Antibody Fv variants against Chloroflexus ribosomal protein L25

The binder, an antibody Fv, covered a patch of β-strands on ribosomal protein L25 from Chloroflexus, along with the neighbouring loops. Tyrosines and valines lay exposed on this surface, among lysines and arginines.

The target sequence was: MANVTLTAQRRHIFGKKVKTLRREGILPANFYGKGVETTAIQINERDFEQIFRTVPKGESFNLDIEGTTYPVVIYVVQRHPVTRKFLHIDFKLA

The starting design was: VH: QVQLVQSGAEVKKPGASVKVSCKAFGYTFTKRQIHWVRQAPGQGLEWVGWIDPEIGRSRYAQKFQGRVTMTRDTSISTAYMELSRLRSDDTAVYYCARALGMVSGDLDSWGQGTMVTVSS VL: DIQMTQSPSSVSASVGDRVTIACQASQYVDYDLNWYQQRPGKAPQLLIYKATTLQSGVPSRFSGSGSGTDFTLTINSLQPEDFATYYCQQSEDEPLTFGGGTKLEIK

The two are predicted to dock like this:
């Protein structure tokens, strides 16, 4: 397990307005797993890029959702097919 | 000691379906994705998709979307791949393979392969 | 989709030779590049992951190098058991894609 924490907030913006979040450096994401409810969240893009670059793929790290910390893995990464920019991230409870 | 054992060879007619099984030994089945990769005779390797045995979620290569279904039975540590509406160019050896770590596209243990022949 | 191009498609070499196999990705894949060995009639076996890390049990004569788009598998002091086809594969993005393979023949 990597000893790093990514901070997330619950997300209440959906649909086409999500594009506005990305323009402000915020990535939409989901959190799910066995024993937890699927949760729409949002994360800082630059913070995620640091995690993505430094945490080995498949290794868990801490996701702090509004004060509650979960061990997670990066489960699905969606990228724009042309620009390769991050579009949406799924985190799964480890 | 890690081992993936697949079901035996299948001969099918065009339009039929095939379901290949992959039984896991020597590790905790639910903690690693199972990927499926196929190889047509004399050809290279082609990724079909993966299943997460813990939660049953799957993702498929777009080429197979709508024709492939991946399932599992955690009580017997077995993953399945079902391919429908078979055509002659689906003739291939189908491999299951285990992800390195919890979630990755790095495939560290492979089954022996299942030959699926589609011919009229 | 990320296209993986291997070269050469085949190579003949003698025991003791040094062999290099090249793999090029059509897009940046960072270090997310694997190498597999497939002996005739057998399943592929992971040799190298993350471009440079040897899988457990793989002899030290195998090495991988590169990052981004250009990668190399090197076999130092070729042995008779190294007769096989070698595939590169990127694990950066779905769909996972493989190179066309390099068949290594030992004289």
């Amino acid at each position: 397990m990597a000893n790093v924490t990514l901070t997330a907030q619950r997300r209440h913006i959906f649909g086409k307005k999500v594009k506005t979040l990305r323009r402000e450096g915020i990535l939409p994401a989901n959190f799910y797993g066995k024993g937890v409810e699927t949760t729409a969240i949002q994360i800082n893009e630059r913070d995620f890029e640091q995690i993505f670059r430094t945490v080995p793929k498949g290794e868990s790290f801490n996701l702090d959702i509004e004060g509650t910390t979960y061990p997670v893995v990066i489960y699905v990464v969606q990228r724009h097919p042309v620009t390769r920019k991050f579009l949406h991230i799924d985190f799964k409870l480890a | 000691q890690v081992q993936l054992v697949q079901s035996g060879a299948e001969v099918k007619k065009p339009g039929a379906s095939v379901k290949v099984s992959c039984k896991a030994f020597g590790y905790t089945f639910t903690k690693r994705q199972i990927h499926w990769v196929r190889q047509a005779p004399g050809q290279g390797l082609e990724w079909v998709g993966w299943i997460d045995p813990e939660i049953g979620r799957s993702r498929y290569a777009q080429k197979f979307q709508g024709r492939v279904t991946m399932t599992r039975d955690t009580s017997i540590s077995t993953a399945y791949m079902e391919l429908s509406r078979l055509r002659s160019d689906d003739t291939a050896v189908y491999y299951c393979a285990r992800a390195l770590g919890m979630v990755s596209g790095d495939l560290d243990s492979w089954g022996q392969g299942t030959m699926v022949t589609v011919s009229s | 989709d990320i296209q993986m191009t291997q070269s050469p498609s085949s190579v003949s070499a003698s025991v003791g030779d040094r062999v290099t196999i090249a793999c090029q990705a059509s897009q940046y894949v960072d270090y997310d590049l694997n190498w597999y060995q497939q002996r005739p009639g057998k399943a592929p076996q992971l040799l190298i992951y993350k471009a440079t890390t040897l899988q457990s049990g793989v002899p030290s004569r195998f090495s991988g190098s590169g990052s981004g788009t250009d990668f190399t598998l090197t076999i130092n002091s070729l042995q008779p058991e190294d007769f096989a086809t070698y595939y590169c594969q990127q694990s950066e993005d779905e769909p996972l894609t493989f190179g066309g393979g390099t068949k290594l023949e030992i004289k």

Every effect described here rests on a computer model's rating of the interface it predicted, so neither structures nor outcomes were measured. Binder residues are marked VH or VL and numbered sequentially along each chain. Each variant was made from, and compared with, the best design up to that point, called the template.

At the start, CDR-H2 lay against target Y32, Y75, V76 and K92, and CDR-H3 against target V73, Y75 and A94. The VL loops faced target K57, R79 and R84.

The first replacement was VH E54->I, and predicted affinity fell sharply. This CDR-H2 glutamate had formed a salt bridge with target K92, which the nonpolar isoleucine could not do. That loss was a likely cause, although the variant could not be placed reliably on the target, leaving its contacts unknown.

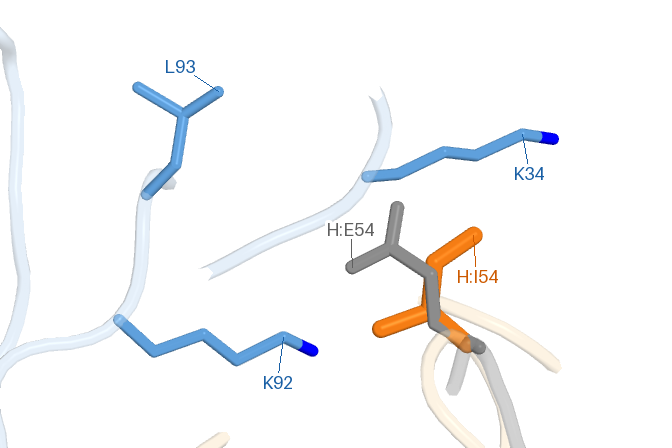
VH E54->I is overlaid on the template's pose, with the old side chain gray, the new one orange, and target K34, K92 and L93 blue. Throughout, dashed lines are the polar contacts of just the one model drawn; only those that persist from model to model count as bonds in the text.

With VH Q33->V, VH R57->K and VH V103->N made together, predicted affinity rose, and the variant became the template. In CDR-H1, the glutamine had only grazed target Y75, and the valine made no consistent contact. In CDR-H2, the lysine stayed against Y75 but gave up the arginine's hydrogen bond and packing with target Y32 and its salt bridge to target D90. In CDR-H3, the asparagine kept the packing on Y75 and added a hydrogen bond to its backbone. Elsewhere, VH S104 settled against target K57, and VL E92 against target F52. This variant alone could not show which replacement helped.

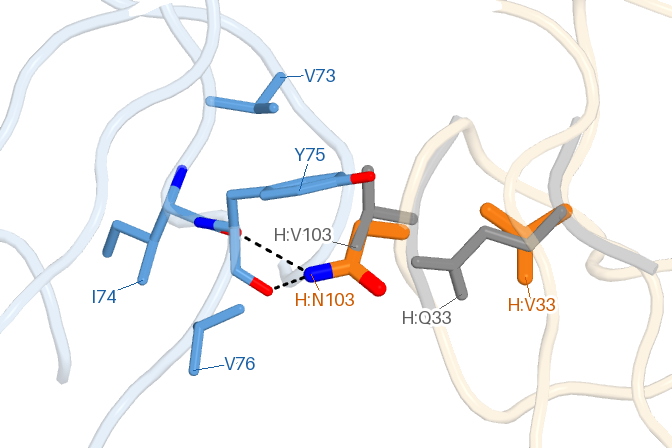
VH V103->N and VH Q33->V are shown with target V73, I74, Y75 and V76.

VH R59->G brought a large fall in predicted affinity. The arginine, in CDR-H2, had rested against target V76 on a strand, and the variant had no dependable binding position. Glycine removed that packing surface and may also have loosened the backbone.

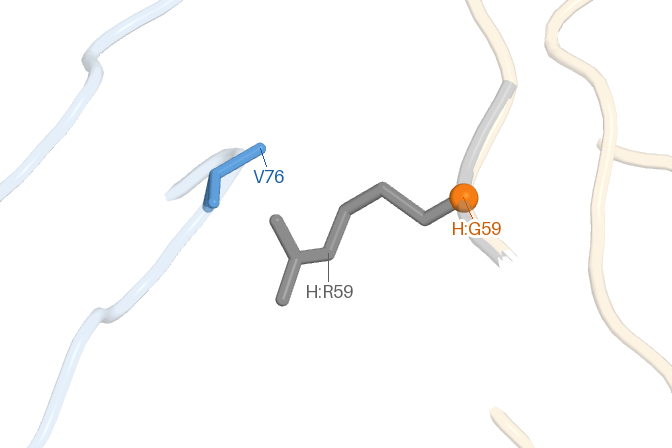
VH R59->G is overlaid on the template's pose beside target V76.

After VL S91->T, predicted affinity was about the same, and the template was kept. Both serine and threonine at this CDR-L3 position only brushed target K57, so the extra methyl group apparently had little to act on.

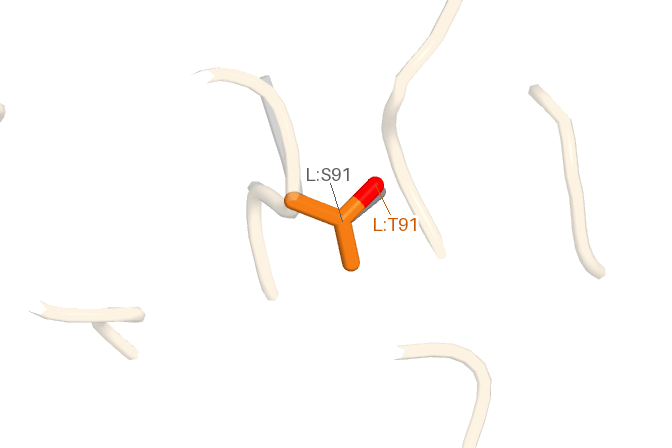
VL S91->T is shown with no target residue close enough to draw.

The next variant combined VH R59->G, VH S104->G and VL Y28->D, and its predicted affinity fell steeply. In the template, the arginine had touched target V76 and the serine target K57, while the CDR-L1 tyrosine had just reached target R53. No credible complex emerged. Since VH R59->G had been so damaging alone, the other two replacements could not be judged.

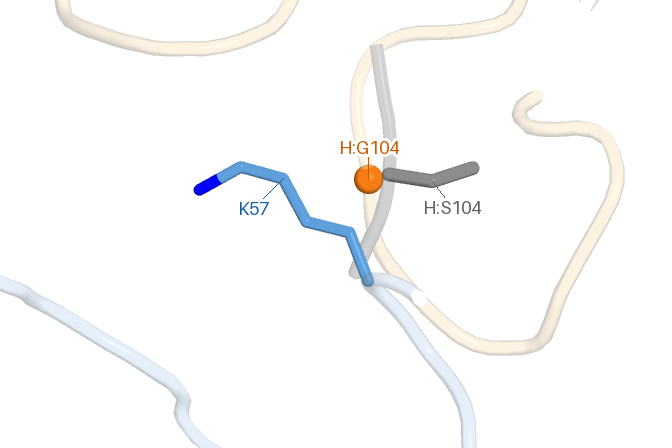
VH S104->G is overlaid on the template's pose beside target K57.

For VH M102->Y with VL D30->Q and VL S91->W, predicted affinity fell far below the template's. The CDR-H3 methionine had lain against target V73 and A94, whereas the aspartate and serine had made marginal contact with target R53 and K57, respectively. The bulky new rings may not have fitted, but without a trustworthy structure no single replacement could be blamed.

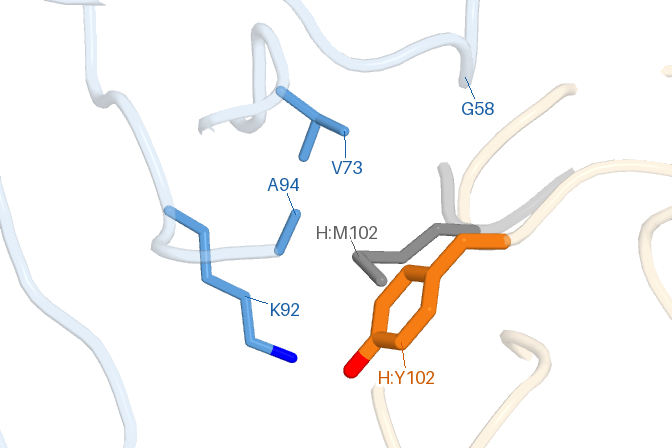
VH M102->Y is overlaid on the template's pose among target G58, V73, K92 and A94.

VH D52->Y made predicted affinity fall heavily. This CDR-H2 aspartate had linked two strand residues, packing against and hydrogen bonding to target Y75 while pairing with the charge of target K92. The variant's placement was uncertain, but a large, neutral tyrosine probably suited neither the space nor the lysine.

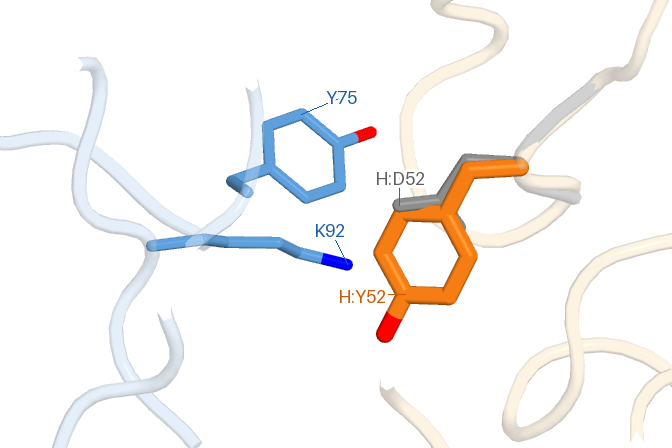
VH D52->Y is overlaid on the template's pose beside target Y75 and K92.

When VH R59->D was tried, predicted affinity fell a long way. The arginine's hydrocarbon stem could lie along target V76, whereas aspartate would bring a short, charged group toward that nonpolar side chain. This mismatch remained an inference, as the variant found no convincing fit.

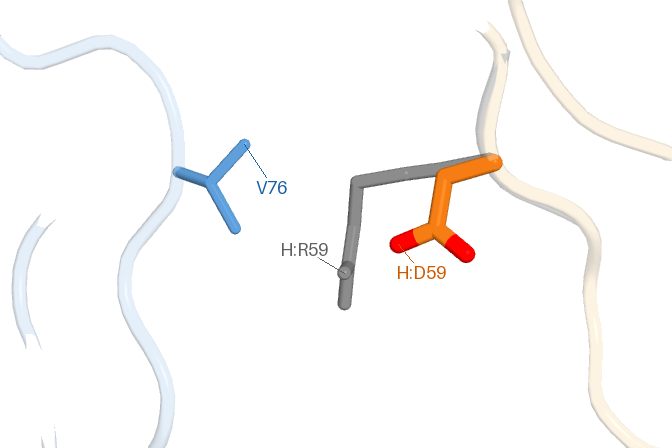
VH R59->D is overlaid on the template's pose beside target V76.

The replacement VH E54->W caused a steep fall in predicted affinity. In this template, the glutamate had leaned on target K34 as well as bridging to K92. The tryptophan's contacts could not be established, but a larger packing surface seemed no substitute for a negative charge beside these lysines.

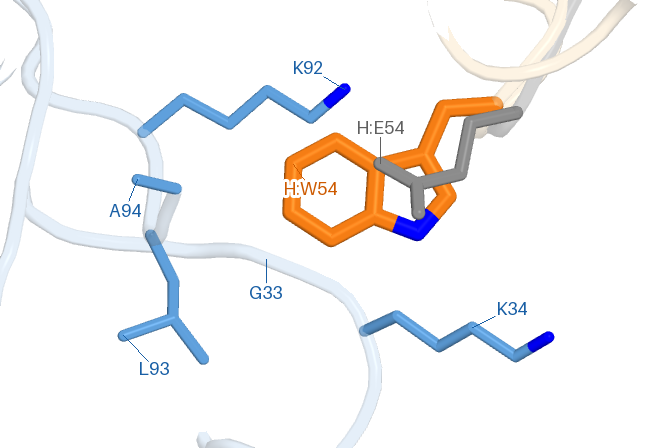
VH E54->W is overlaid on the template's pose near target K34, K92 and L93.

With VL K50->A in CDR-L2, predicted affinity fell sharply. The lysine had only skimmed target loop residues P56 and K57, yet the variant had no well-defined position on the target. The contacts did not explain so large an effect.

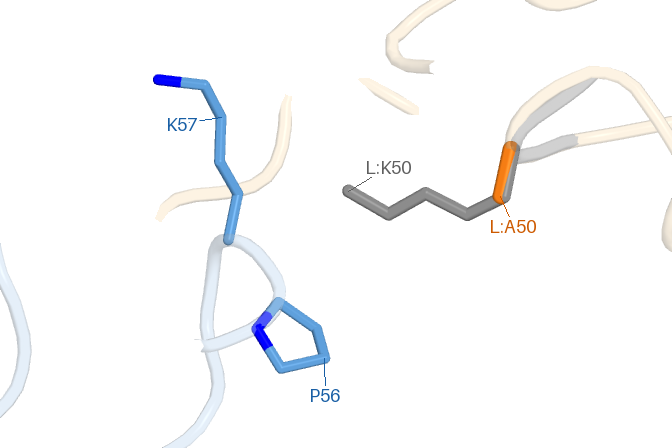
VL K50->A is overlaid on the template's pose beside target P56 and K57.

VH E54->K reversed a charge, and predicted affinity fell greatly. Where glutamate had complemented target K34 and K92, another lysine would be expected to repel them, though there was no reliable complex in which to check this.

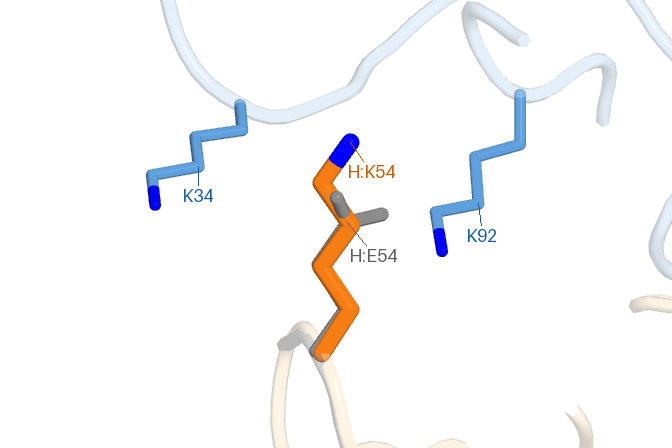
VH E54->K is overlaid on the template's pose beside target K34 and K92.

VH N103->V restored the starting residue, and predicted affinity rose, making this the new template. The hydrogen bond to the backbone of target Y75 disappeared, but valine packed against target V73 as well as Y75. Nonpolar cover apparently suited this strand better than an amide, which must shed water to make its bond. The result also suggested that the earlier gain had come from VH Q33->V, VH R57->K or both, and these were carried forward.

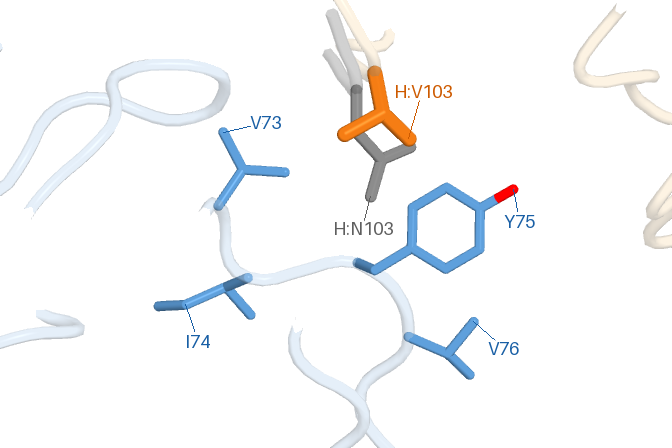
VH N103->V is shown with target V73, I74, Y75 and V76.

VL D32->N in CDR-L1 gave a rise in predicted affinity and joined the template. The aspartate had formed a salt bridge with target K57 in the starting design, but by this stage it only packed against that lysine, as did the asparagine. A neutral amide may have been easier to bury than an unpaired charge, although the contacts themselves showed no difference.

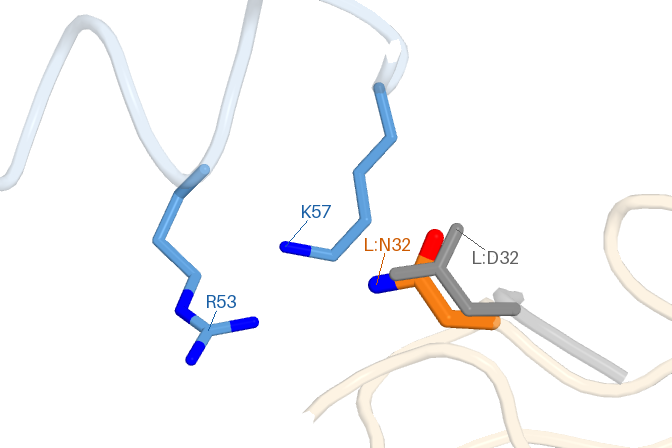
VL D32->N is shown with target R53 and K57.

VL D93->E left predicted affinity essentially level and was not kept. The CDR-L3 aspartate had paired with target R84, and the longer glutamate reached target R79 as well. The added salt bridge brought no evident benefit, perhaps because it was offset by the cost of ordering a more flexible side chain.

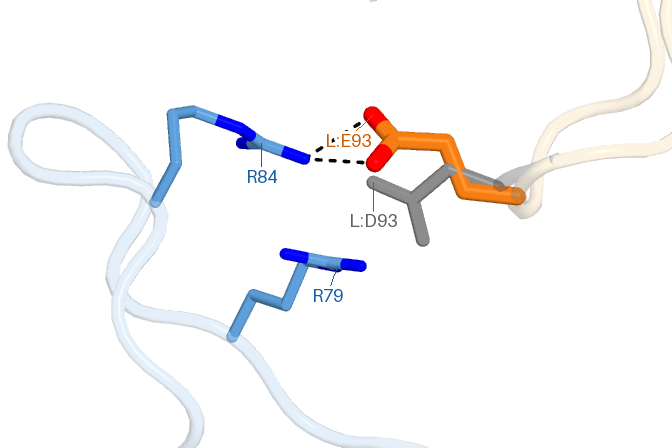
VL D93->E is shown with target R79 and R84.

Combining VH D52->K, VH M102->Y and VL D30->E led to a large fall in predicted affinity. In the template, VH D52 had held target Y75 and K92, VH M102 had covered target V73, K92 and A94, and VL D30 by now had packing and a salt bridge with target R53. The variant could not be positioned with confidence. A lysine facing K92 was a plausible cause, as was the tyrosine, but none of these replacements was tested alone.

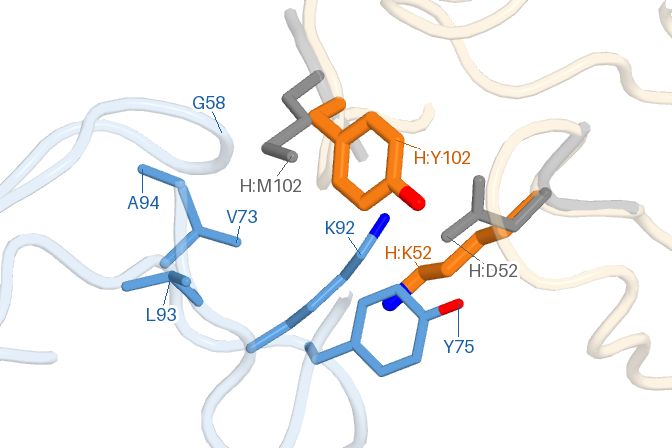
VH M102->Y and VH D52->K are overlaid on the template's pose near target V73, Y75, K92 and A94.

After VH E54->A, predicted affinity fell by a wide margin. Alanine lacked the glutamate's reach toward target K34 and its charge for K92, and the modelled complex was unreliable. Since small, branched, aromatic and basic replacements had all fared badly here, the missing carboxylate was the simplest shared explanation.

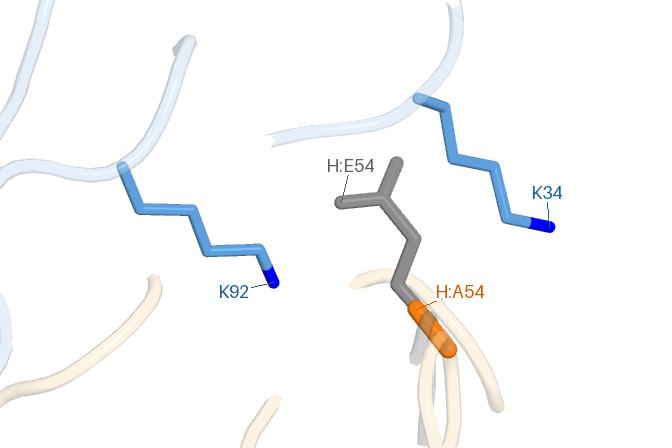
VH E54->A is shown with target K34 and K92.

With VH R59->I, predicted affinity hardly changed, and the template kept its arginine. Isoleucine touched target V76 more lightly than arginine had, and VH V103 lost its packing against target V73. A positive charge therefore seemed unnecessary here. Set beside glycine and aspartate, the result suggested a need for some hydrocarbon bulk, though the faint contact with V76 did not fully account for it.

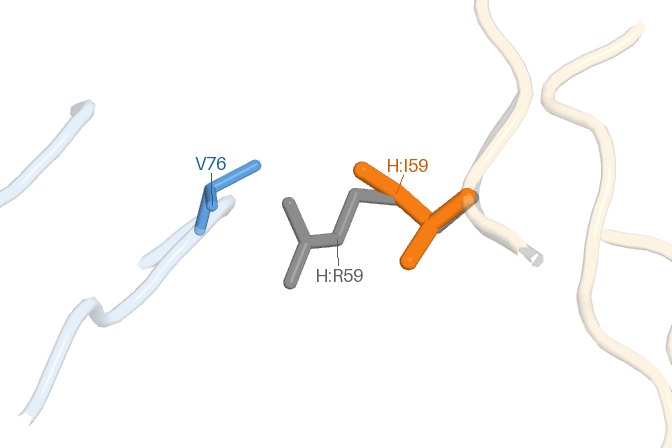
VH R59->I is shown with target V76.

The best design overall carried VH Q33->V, VH R57->K and VL D32->N. Its predicted affinity was far above that of the start, and its interface was modelled with confidence.

Its sequence was: VH: QVQLVQSGAEVKKPGASVKVSCKAFGYTFTKRVIHWVRQAPGQGLEWVGWIDPEIGKSRYAQKFQGRVTMTRDTSISTAYMELSRLRSDDTAVYYCARALGMVSGDLDSWGQGTMVTVSS VL: DIQMTQSPSSVSASVGDRVTIACQASQYVDYNLNWYQQRPGKAPQLLIYKATTLQSGVPSRFSGSGSGTDFTLTINSLQPEDFATYYCQQSEDEPLTFGGGTKLEIK

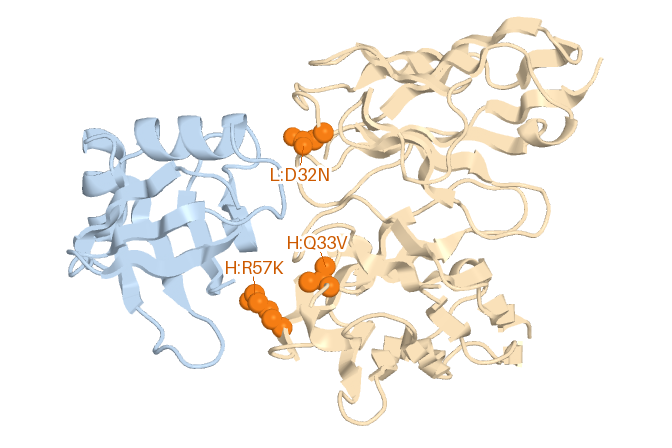
The final complex is shown with the target pale blue, the binder pale orange, and the side chains that differ from the start as orange spheres.

Taken together, the predictions favored acidic side chains at VH D52 and E54, facing target K92, beside close packing over target V73, Y75 and V76. Valine was preferred to asparagine at VH 103, and arginine or isoleucine served at VH 59. VH W50 and I55 also lay against Y75 but were never varied, while VH M102 was changed only in combinations, both unfavorable. On the other chain, VL D30, E92 and D93 met the target's arginines R53, R79 and R84, with either acid accepted at VL 93, yet neutral asparagine was preferred at VL 32 beside target K57. The predictions argued against removing the acids facing K92, putting glycine or aspartate at VH 59, or trimming VL K50 to alanine, however light its contact appeared.